# Interface chemistry of a nanobody designed against a CDI immunity protein

The target was a protein from Bacillales containing a CDI (contact-dependent growth inhibition) immunity domain. The site lay along a helix near its N-terminus and extended over neighbouring strands and loops. The binder was a 113-residue nanobody, numbered sequentially along its chain rather than by an antibody scheme. All complexes were modelled and all outcomes predicted from those models, with nothing measured.

Target sequence: MSEEVFIIEEFSEKVELMRLYYKIIGDGKFMEAIENFKNKQGFGIDPVCCIFANEYQPGEEGYFGETGVNFSIQPPMAEVEENAIVDENVFFQYLTEAGEDYLTRRPQDRTRVEVSLKELKEILNLS

Starting nanobody: DVQLVESGGGLVQPGGSLRLSCAASESISGIRYMAWYRQGPGEQRELVAVIILYGGTLYADSVKGRFTISRDNAKNMVYLLMSNLRPEDTAVYYCNRITPGPWGQGTQVTVSS

Modelled complex:
């Protein structure tokens, strides 16, 4: 059947979905996700996914524009696919928040997380 | 911001049951993600359960099959039904959105033989 997708418009709801994404992928996959992000590649574990705009071309199913990052939660967990599209600055801000949360449980990884985030910030050309 | 007040905690024996309630000060009918968290003695606060407005529920592995989150939008209530309780479920339980804070007072659950 034809299915709808839902684009979250409220910024606070986008933030909630991003936070939920990191909770679902969990501590065991957090560093793996960052390594994918450093290659501007997405990372997902059913029912959530994070995809960069550069992974699509115009006209391709899933295309959401030339720039940005899309966080989604998939059926059947959500009735219809829900999507939070954010720019790379916002993406990085909340990845950093998730990193600090991760470090409250795994403080021994601080250097590794900080180095990976610094490298990612440079790859994304963020100030 | 929505004020959220947790209640229903108490002292219970292992294997027992409790239902926690979360009363919201404003309508929750438009709130996409509602959650229960808990913080045990000397532990970090952890996400326990999530209910999605247009969808299902998610649970931490440690509580799957024993806990059930639900919501009643008409009454502005969120619930956590806890069954087959274990000493490791001892914690202060909090209701919130998907957020690092701020937190209410929570409700204490103590599971002790």

Each design introduced swaps into the best nanobody so far, called the parent, and was compared with it.

## 1. G30R and R32L

In the nanobody's CDR1, G30 grazed target E13, while R32 rested against target F6 and I8 and formed salt bridges with E13 and E82. Swapping both gave a large predicted loss, with no reliable binding pose. Added bulk at position 30 or the missing charge at 32 could have been responsible.

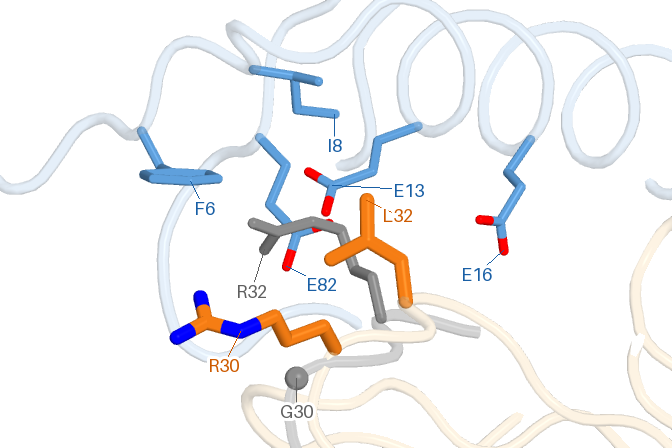
G30R and R32L near target F6, I8, E13 and E82, with old side chains gray, new ones orange and target residues blue. Each close-up shows one of several predicted models, with close polar atoms joined by dashes; the discussion ignores those that don't recur across predictions.

## 2. Y33D and G56D

Y33 in CDR1 lay against target E16, L17 and L20 and hydrogen-bonded to E82; G56 in CDR2 made a backbone hydrogen bond with target M77. The aspartates were predicted to be severely damaging, and the model found no convincing complex. Trading a ring for negative charge probably suited neither the target's leucines nor its glutamates.

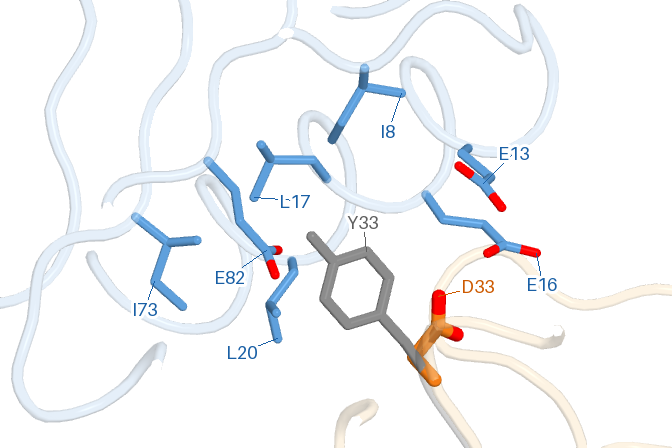
Y33D, laid onto the parent's pose, near target E16, L17, L20 and E82.

## 3. G56L and T57L

These CDR2 swaps replaced the glycine bonded to the backbone of target M77 and a threonine that only brushed that residue. A large predicted loss followed, again without a credible pose. Glycine permits backbone shapes that leucine disfavors, so the loop may have been distorted.

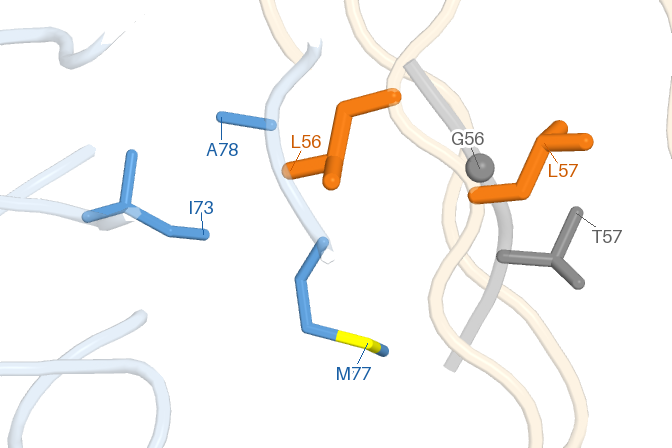
G56L and T57L beside target I73, M77 and A78.

## 4. Y33K and G55K

Lysines replaced Y33, which covered target E16, L17 and L20, and G55 in CDR2, which skimmed target M77, A78 and E79. The pair was predicted to be highly damaging. The nanobody adopted a different pose, pairing K33 with target E60 and K55 with target E81. These salt bridges apparently did not compensate for the original fit.

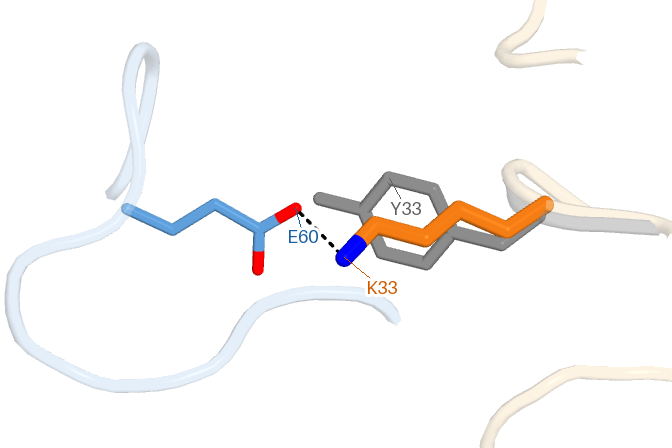
Y33K near target E60, with the parent laid onto the new pose.

## 5. L58D and P100A

L58 in CDR2 contacted target I24 and M77, and P100 in CDR3 leaned on target R19. Replacing them produced a predicted loss. D58 kept M77 but lost I24, and A100 scarcely reached R19, suggesting that reduced nonpolar contact was the cost.

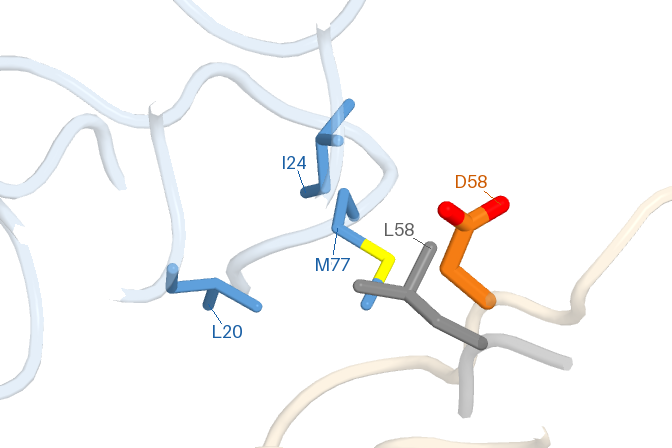
L58D among target L20, I24 and M77.

## 6. Y54D and I98L

Y54 in CDR2 shared a backbone hydrogen bond with target E79, while I98 in CDR3 sat against target E16, R19 and L20. The predicted loss was large, and no dependable pose emerged. Aspartate may have been repelled by the target's nearby glutamates, although leucine's different branching could also have mattered.

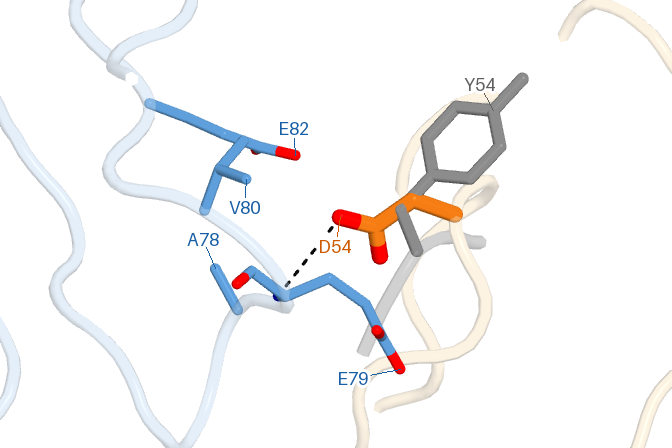
Y54D near target A78, E79 and E82.

## 7. I52R and T99D

I52 in CDR2 rested on target M77, and T99 in CDR3 made only glancing contact with target R19. Together, the swaps were predicted to be advantageous, and this design became the parent.

R52 lay along target M77 and A78 and formed a salt bridge with E82, while the nanobody's R32 exchanged that partner for target E16. D99 paired with target R19, despite sitting near the like charge of E16. Charge complementarity probably explained the gain, though neither swap was tested alone.

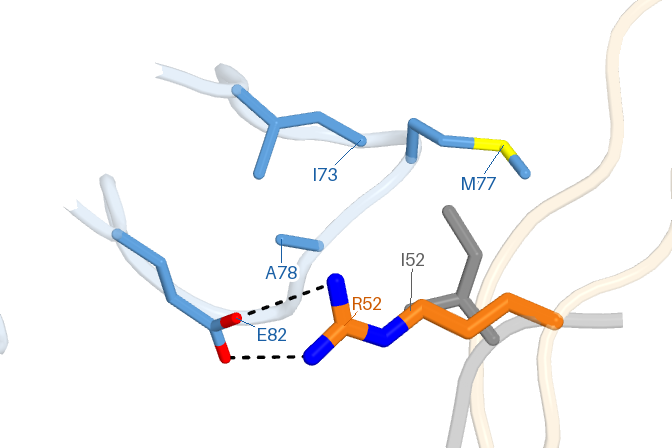
I52R beside target M77, A78 and E82.

## 8. R52F and L58N

In the new parent, R52 paired with target E82, and L58 touched target I24 and P47. Swapping them brought a large predicted loss. F52 spread across target L20, I73, M77, A78 and E82, and N58 contacted I24 and M77. However, the salt bridge from position 52 and the backbone bond from G56 disappeared, and broader packing seemingly could not replace them.

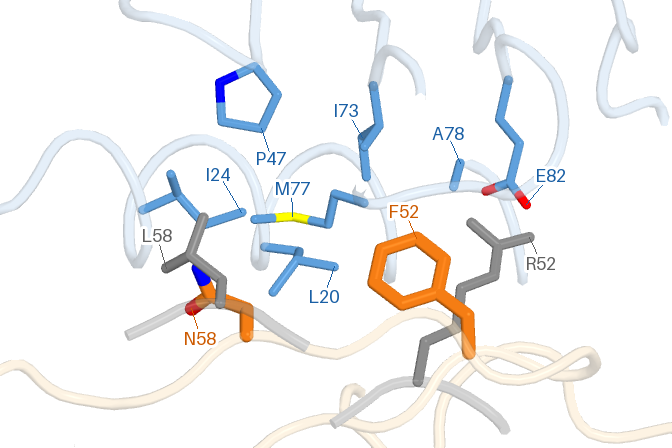
R52F and L58N among target L20, I24, I73, M77 and E82.

## 9. D99N and P100V

Both CDR3 residues engaged target R19, D99 through a salt bridge and P100 through packing. Their replacement was predicted to be severely damaging and left the pose uncertain. Asparagine removed the charge and valine removed proline's backbone constraint; either might have loosened the loop's hold.

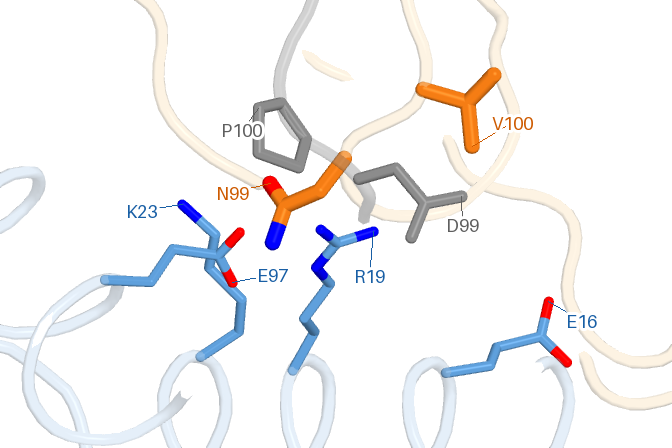
D99N and P100V near target E16, R19 and E97.

## 10. R52Y and I98D

This design altered R52, the partner of target E82, and I98, which covered target E16, R19 and L20. The result was a large predicted loss. Y52 packed widely and hydrogen-bonded to E82, but D98 only grazed target K23. A neutral bond may have been a poor substitute for the salt bridge, and aspartate a poor cover for L20.

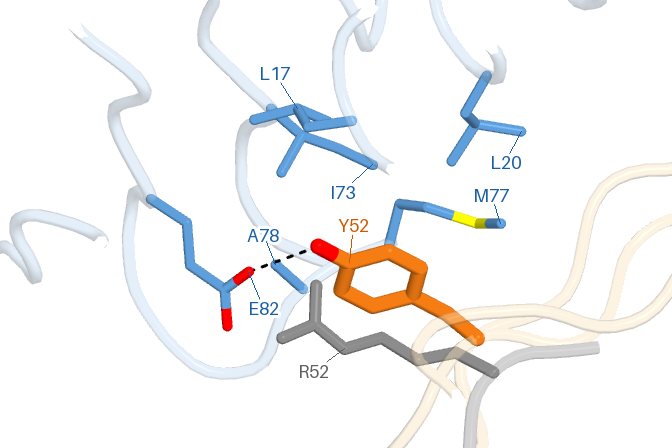
R52Y among target L20, I73, M77 and E82.

## 11. R52W and L58I

Tryptophan replaced R52 beside target M77, A78 and E82, and isoleucine replaced L58 beside target I24 and P47. The combination was predicted to be highly damaging, with no trustworthy pose. The bulky, uncharged ring was a plausible cause, though altered branching at 58 could not be excluded.

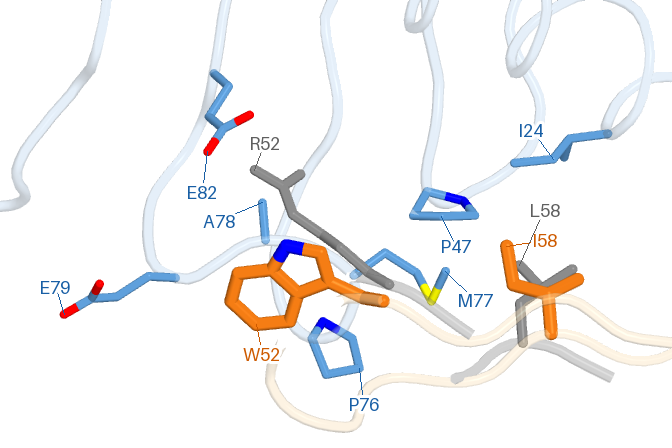
R52W and L58I near target I24, P47, M77 and E82.

## 12. T57K and R97Q

T57 in CDR2 and R97 in CDR3 lightly touched target M77 and E16, respectively. Swapping them caused a large predicted loss. K57 remained marginal, Q97 made no lasting contact, and the nanobody's I98 lost target E16. These small changes did not explain the size of the loss.

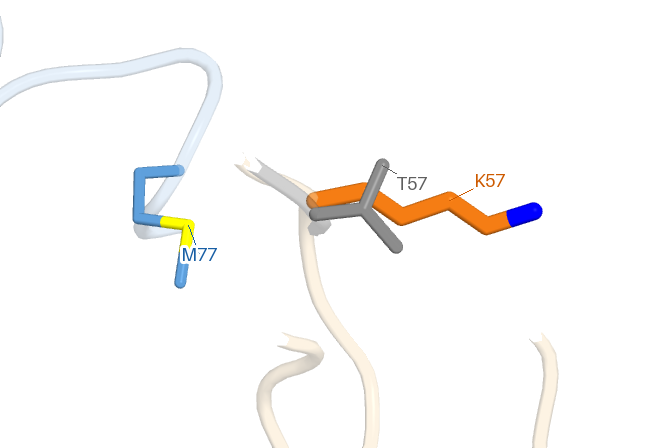
T57K beside target M77.

## 13. R32S and P100A

R32 formed salt bridges with target E13 and E16, while P100 lay against target R19. Shortening both was predicted to be severely damaging, and no settled pose was found. The small side chains probably left too little surface against the target's helix.

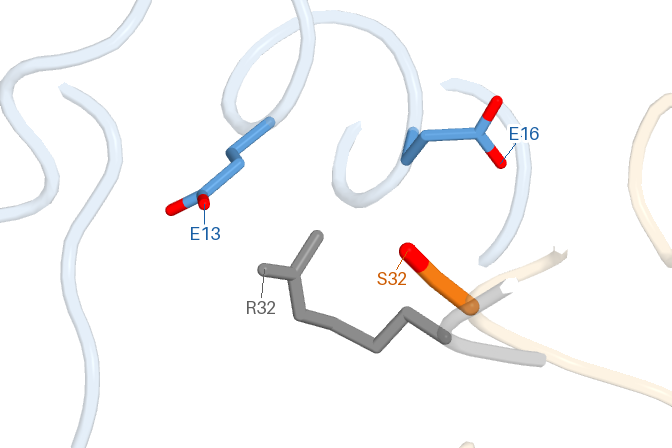
R32S near target E13 and E16.

## 14. R52F and I98F

Phenylalanines replaced R52, paired with target E82, and I98, set against target E16, R19 and L20. The predicted loss was large. F52 contacted target L20, I73, M77 and A78, while F98 shifted from E16 toward K23. As in design 8, extra nonpolar contact apparently failed to offset the missing charge at 52.

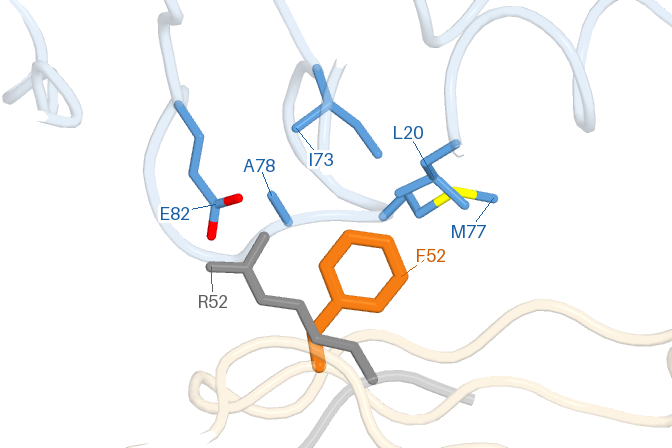
R52F among target L20, I73, M77, A78 and E82.

## 15. R32F and Y54K

R32 was paired with target E13 and E16, whereas Y54 now only brushed target E79. These swaps yielded a predicted gain and were carried forward.

F32 packed against target E13 and E16, and K54 formed salt bridges with E13 and E82. The backbones of F32 and Y33 hydrogen-bonded to target E16, and the nanobody's R97 paired with it too, although G56 lost its backbone bond. Positive charge had in effect moved from CDR1 to CDR2, which may have satisfied the glutamates while letting CDR1 settle against the helix.

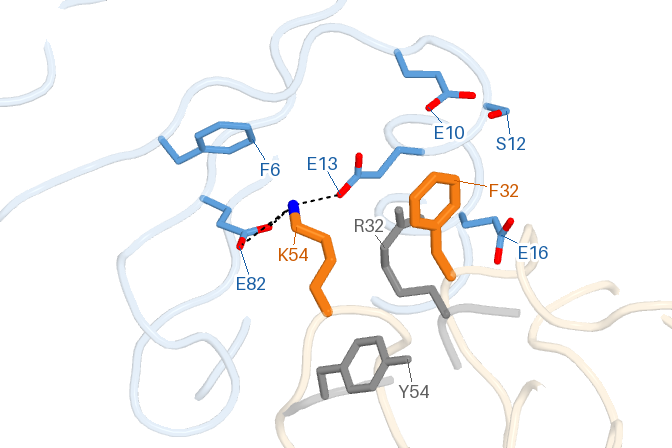
R32F and Y54K near target E13, E16 and E82.

## 16. Y33F and I98D

Y33 lay against target E16 and L20, and I98 against R19 and L20. Changing both was predicted to be damaging. F33 extended its contacts to target R19 and K23, but D98 barely reached those residues and lost L20. The F32 backbone bond also vanished. As in design 10, losing a nonpolar side chain at 98 was a likely contributor.

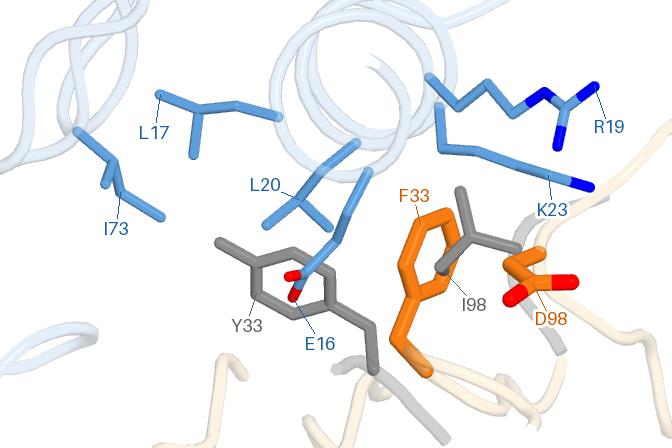
Y33F and I98D along target E16, R19, L20 and K23.

## 17. R52V and P100H

Besides pairing with target E82, R52 now hydrogen-bonded to the backbone of M77; P100 touched target R19, E97 and D101. A large predicted loss accompanied their replacement. V52 retained only packing against M77 and A78, H100 hydrogen-bonded to target E16, and CDR1 lost its backbone bonds to that residue. Removing both anchors may have let the nanobody slip.

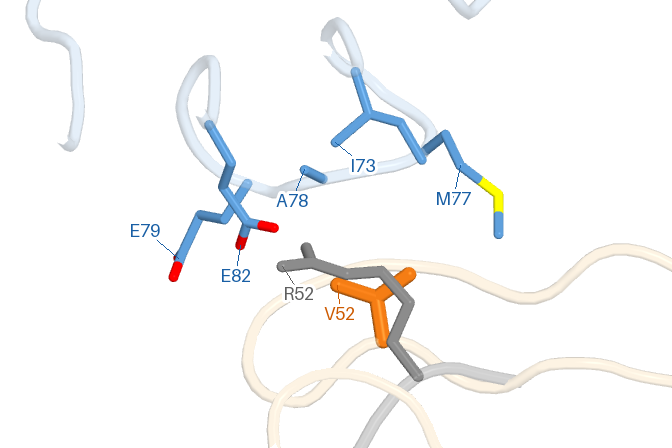
R52V beside target M77, A78 and E82.

## 18. F32L and L58Y

F32 contacted target E13 and E16, and L58 sat among target I24, P47 and M77. The pair of swaps was predicted to be advantageous, making this design the parent.

L32 and Y58 kept the same packing partners, and framework residue L47 gained target I24. Yet the CDR1 backbone bonds were lost, as were the salt bridges from K54 to target E13 and from R97 to target E16. Tyrosine may have filled the nonpolar patch better, but the contacts did not clearly explain the gain. Leucine at 32 had also appeared in design 1, suggesting that the loss there depended on G30R or on the earlier background.

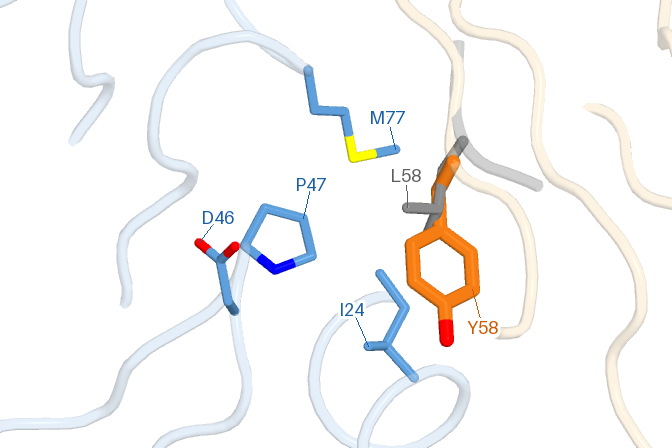
L58Y among target I24, P47 and M77.

## 19. Y58H and P100S

Y58 covered target I24, P47 and M77, while P100 rested on target R19 and E97. Swapping them gave a predicted loss. H58 kept the same neighbours, but S100 made no sustained contact and the nanobody's I98 lost target E16. This pointed toward the missing proline, although histidine's smaller, more polar ring may have contributed.

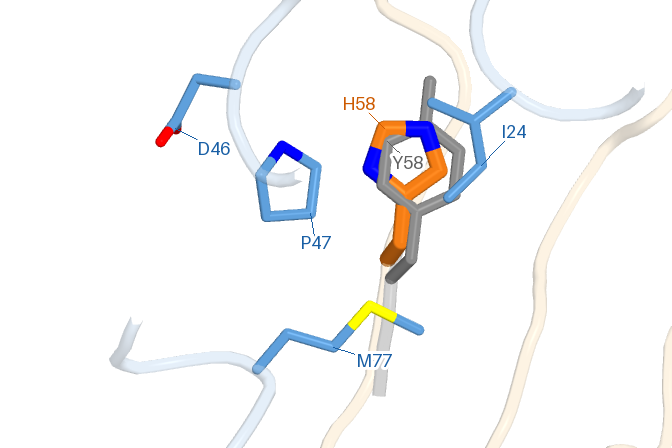
Y58H among target I24, P47 and M77.

## The best design and the target's preferences

Design 18 was the best overall, carrying R32L, I52R, Y54K, L58Y and T99D. It represented a large predicted gain over the starting nanobody, and its interface was modelled with confidence.

Final nanobody: DVQLVESGGGLVQPGGSLRLSCAASESISGILYMAWYRQGPGEQRELVAVIRLKGGTYYADSVKGRFTISRDNAKNMVYLLMSNLRPEDTAVYYCNRIDPGPWGQGTQVTVSS

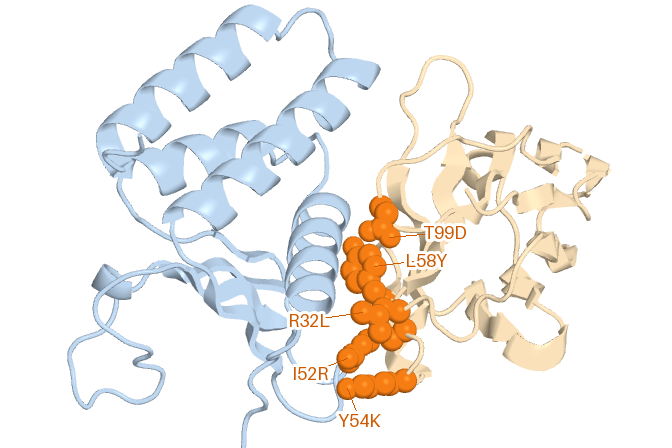
The final complex, with the target pale blue, the nanobody pale orange and side chains differing from the start shown as orange spheres.

Because swaps always came in pairs, preferences at single positions remained inferences. The predictions favored a nonpolar core, with the nanobody's Y33, V50 and I98 over target L20, and L47 and Y58 against target I24. Position 58 suited leucine or tyrosine, and position 32 accepted leucine or phenylalanine against target E13 and E16.

Around that core, they favored matched charges: arginine at 52, lying along target M77 and reaching E82, and aspartate at 99, facing target R19 with P100 beside it. Lysine at 54 accompanied a predicted gain, though it was not among the main final contacts.

The predictions disfavored designs that replaced R52 with an uncharged residue, even one that packed more widely, or that placed charge at core positions 33, 58 or 98. They also argued against acidic residues at 54 and 56, near the target's glutamates, and against giving up G55, G56, R97 or P100.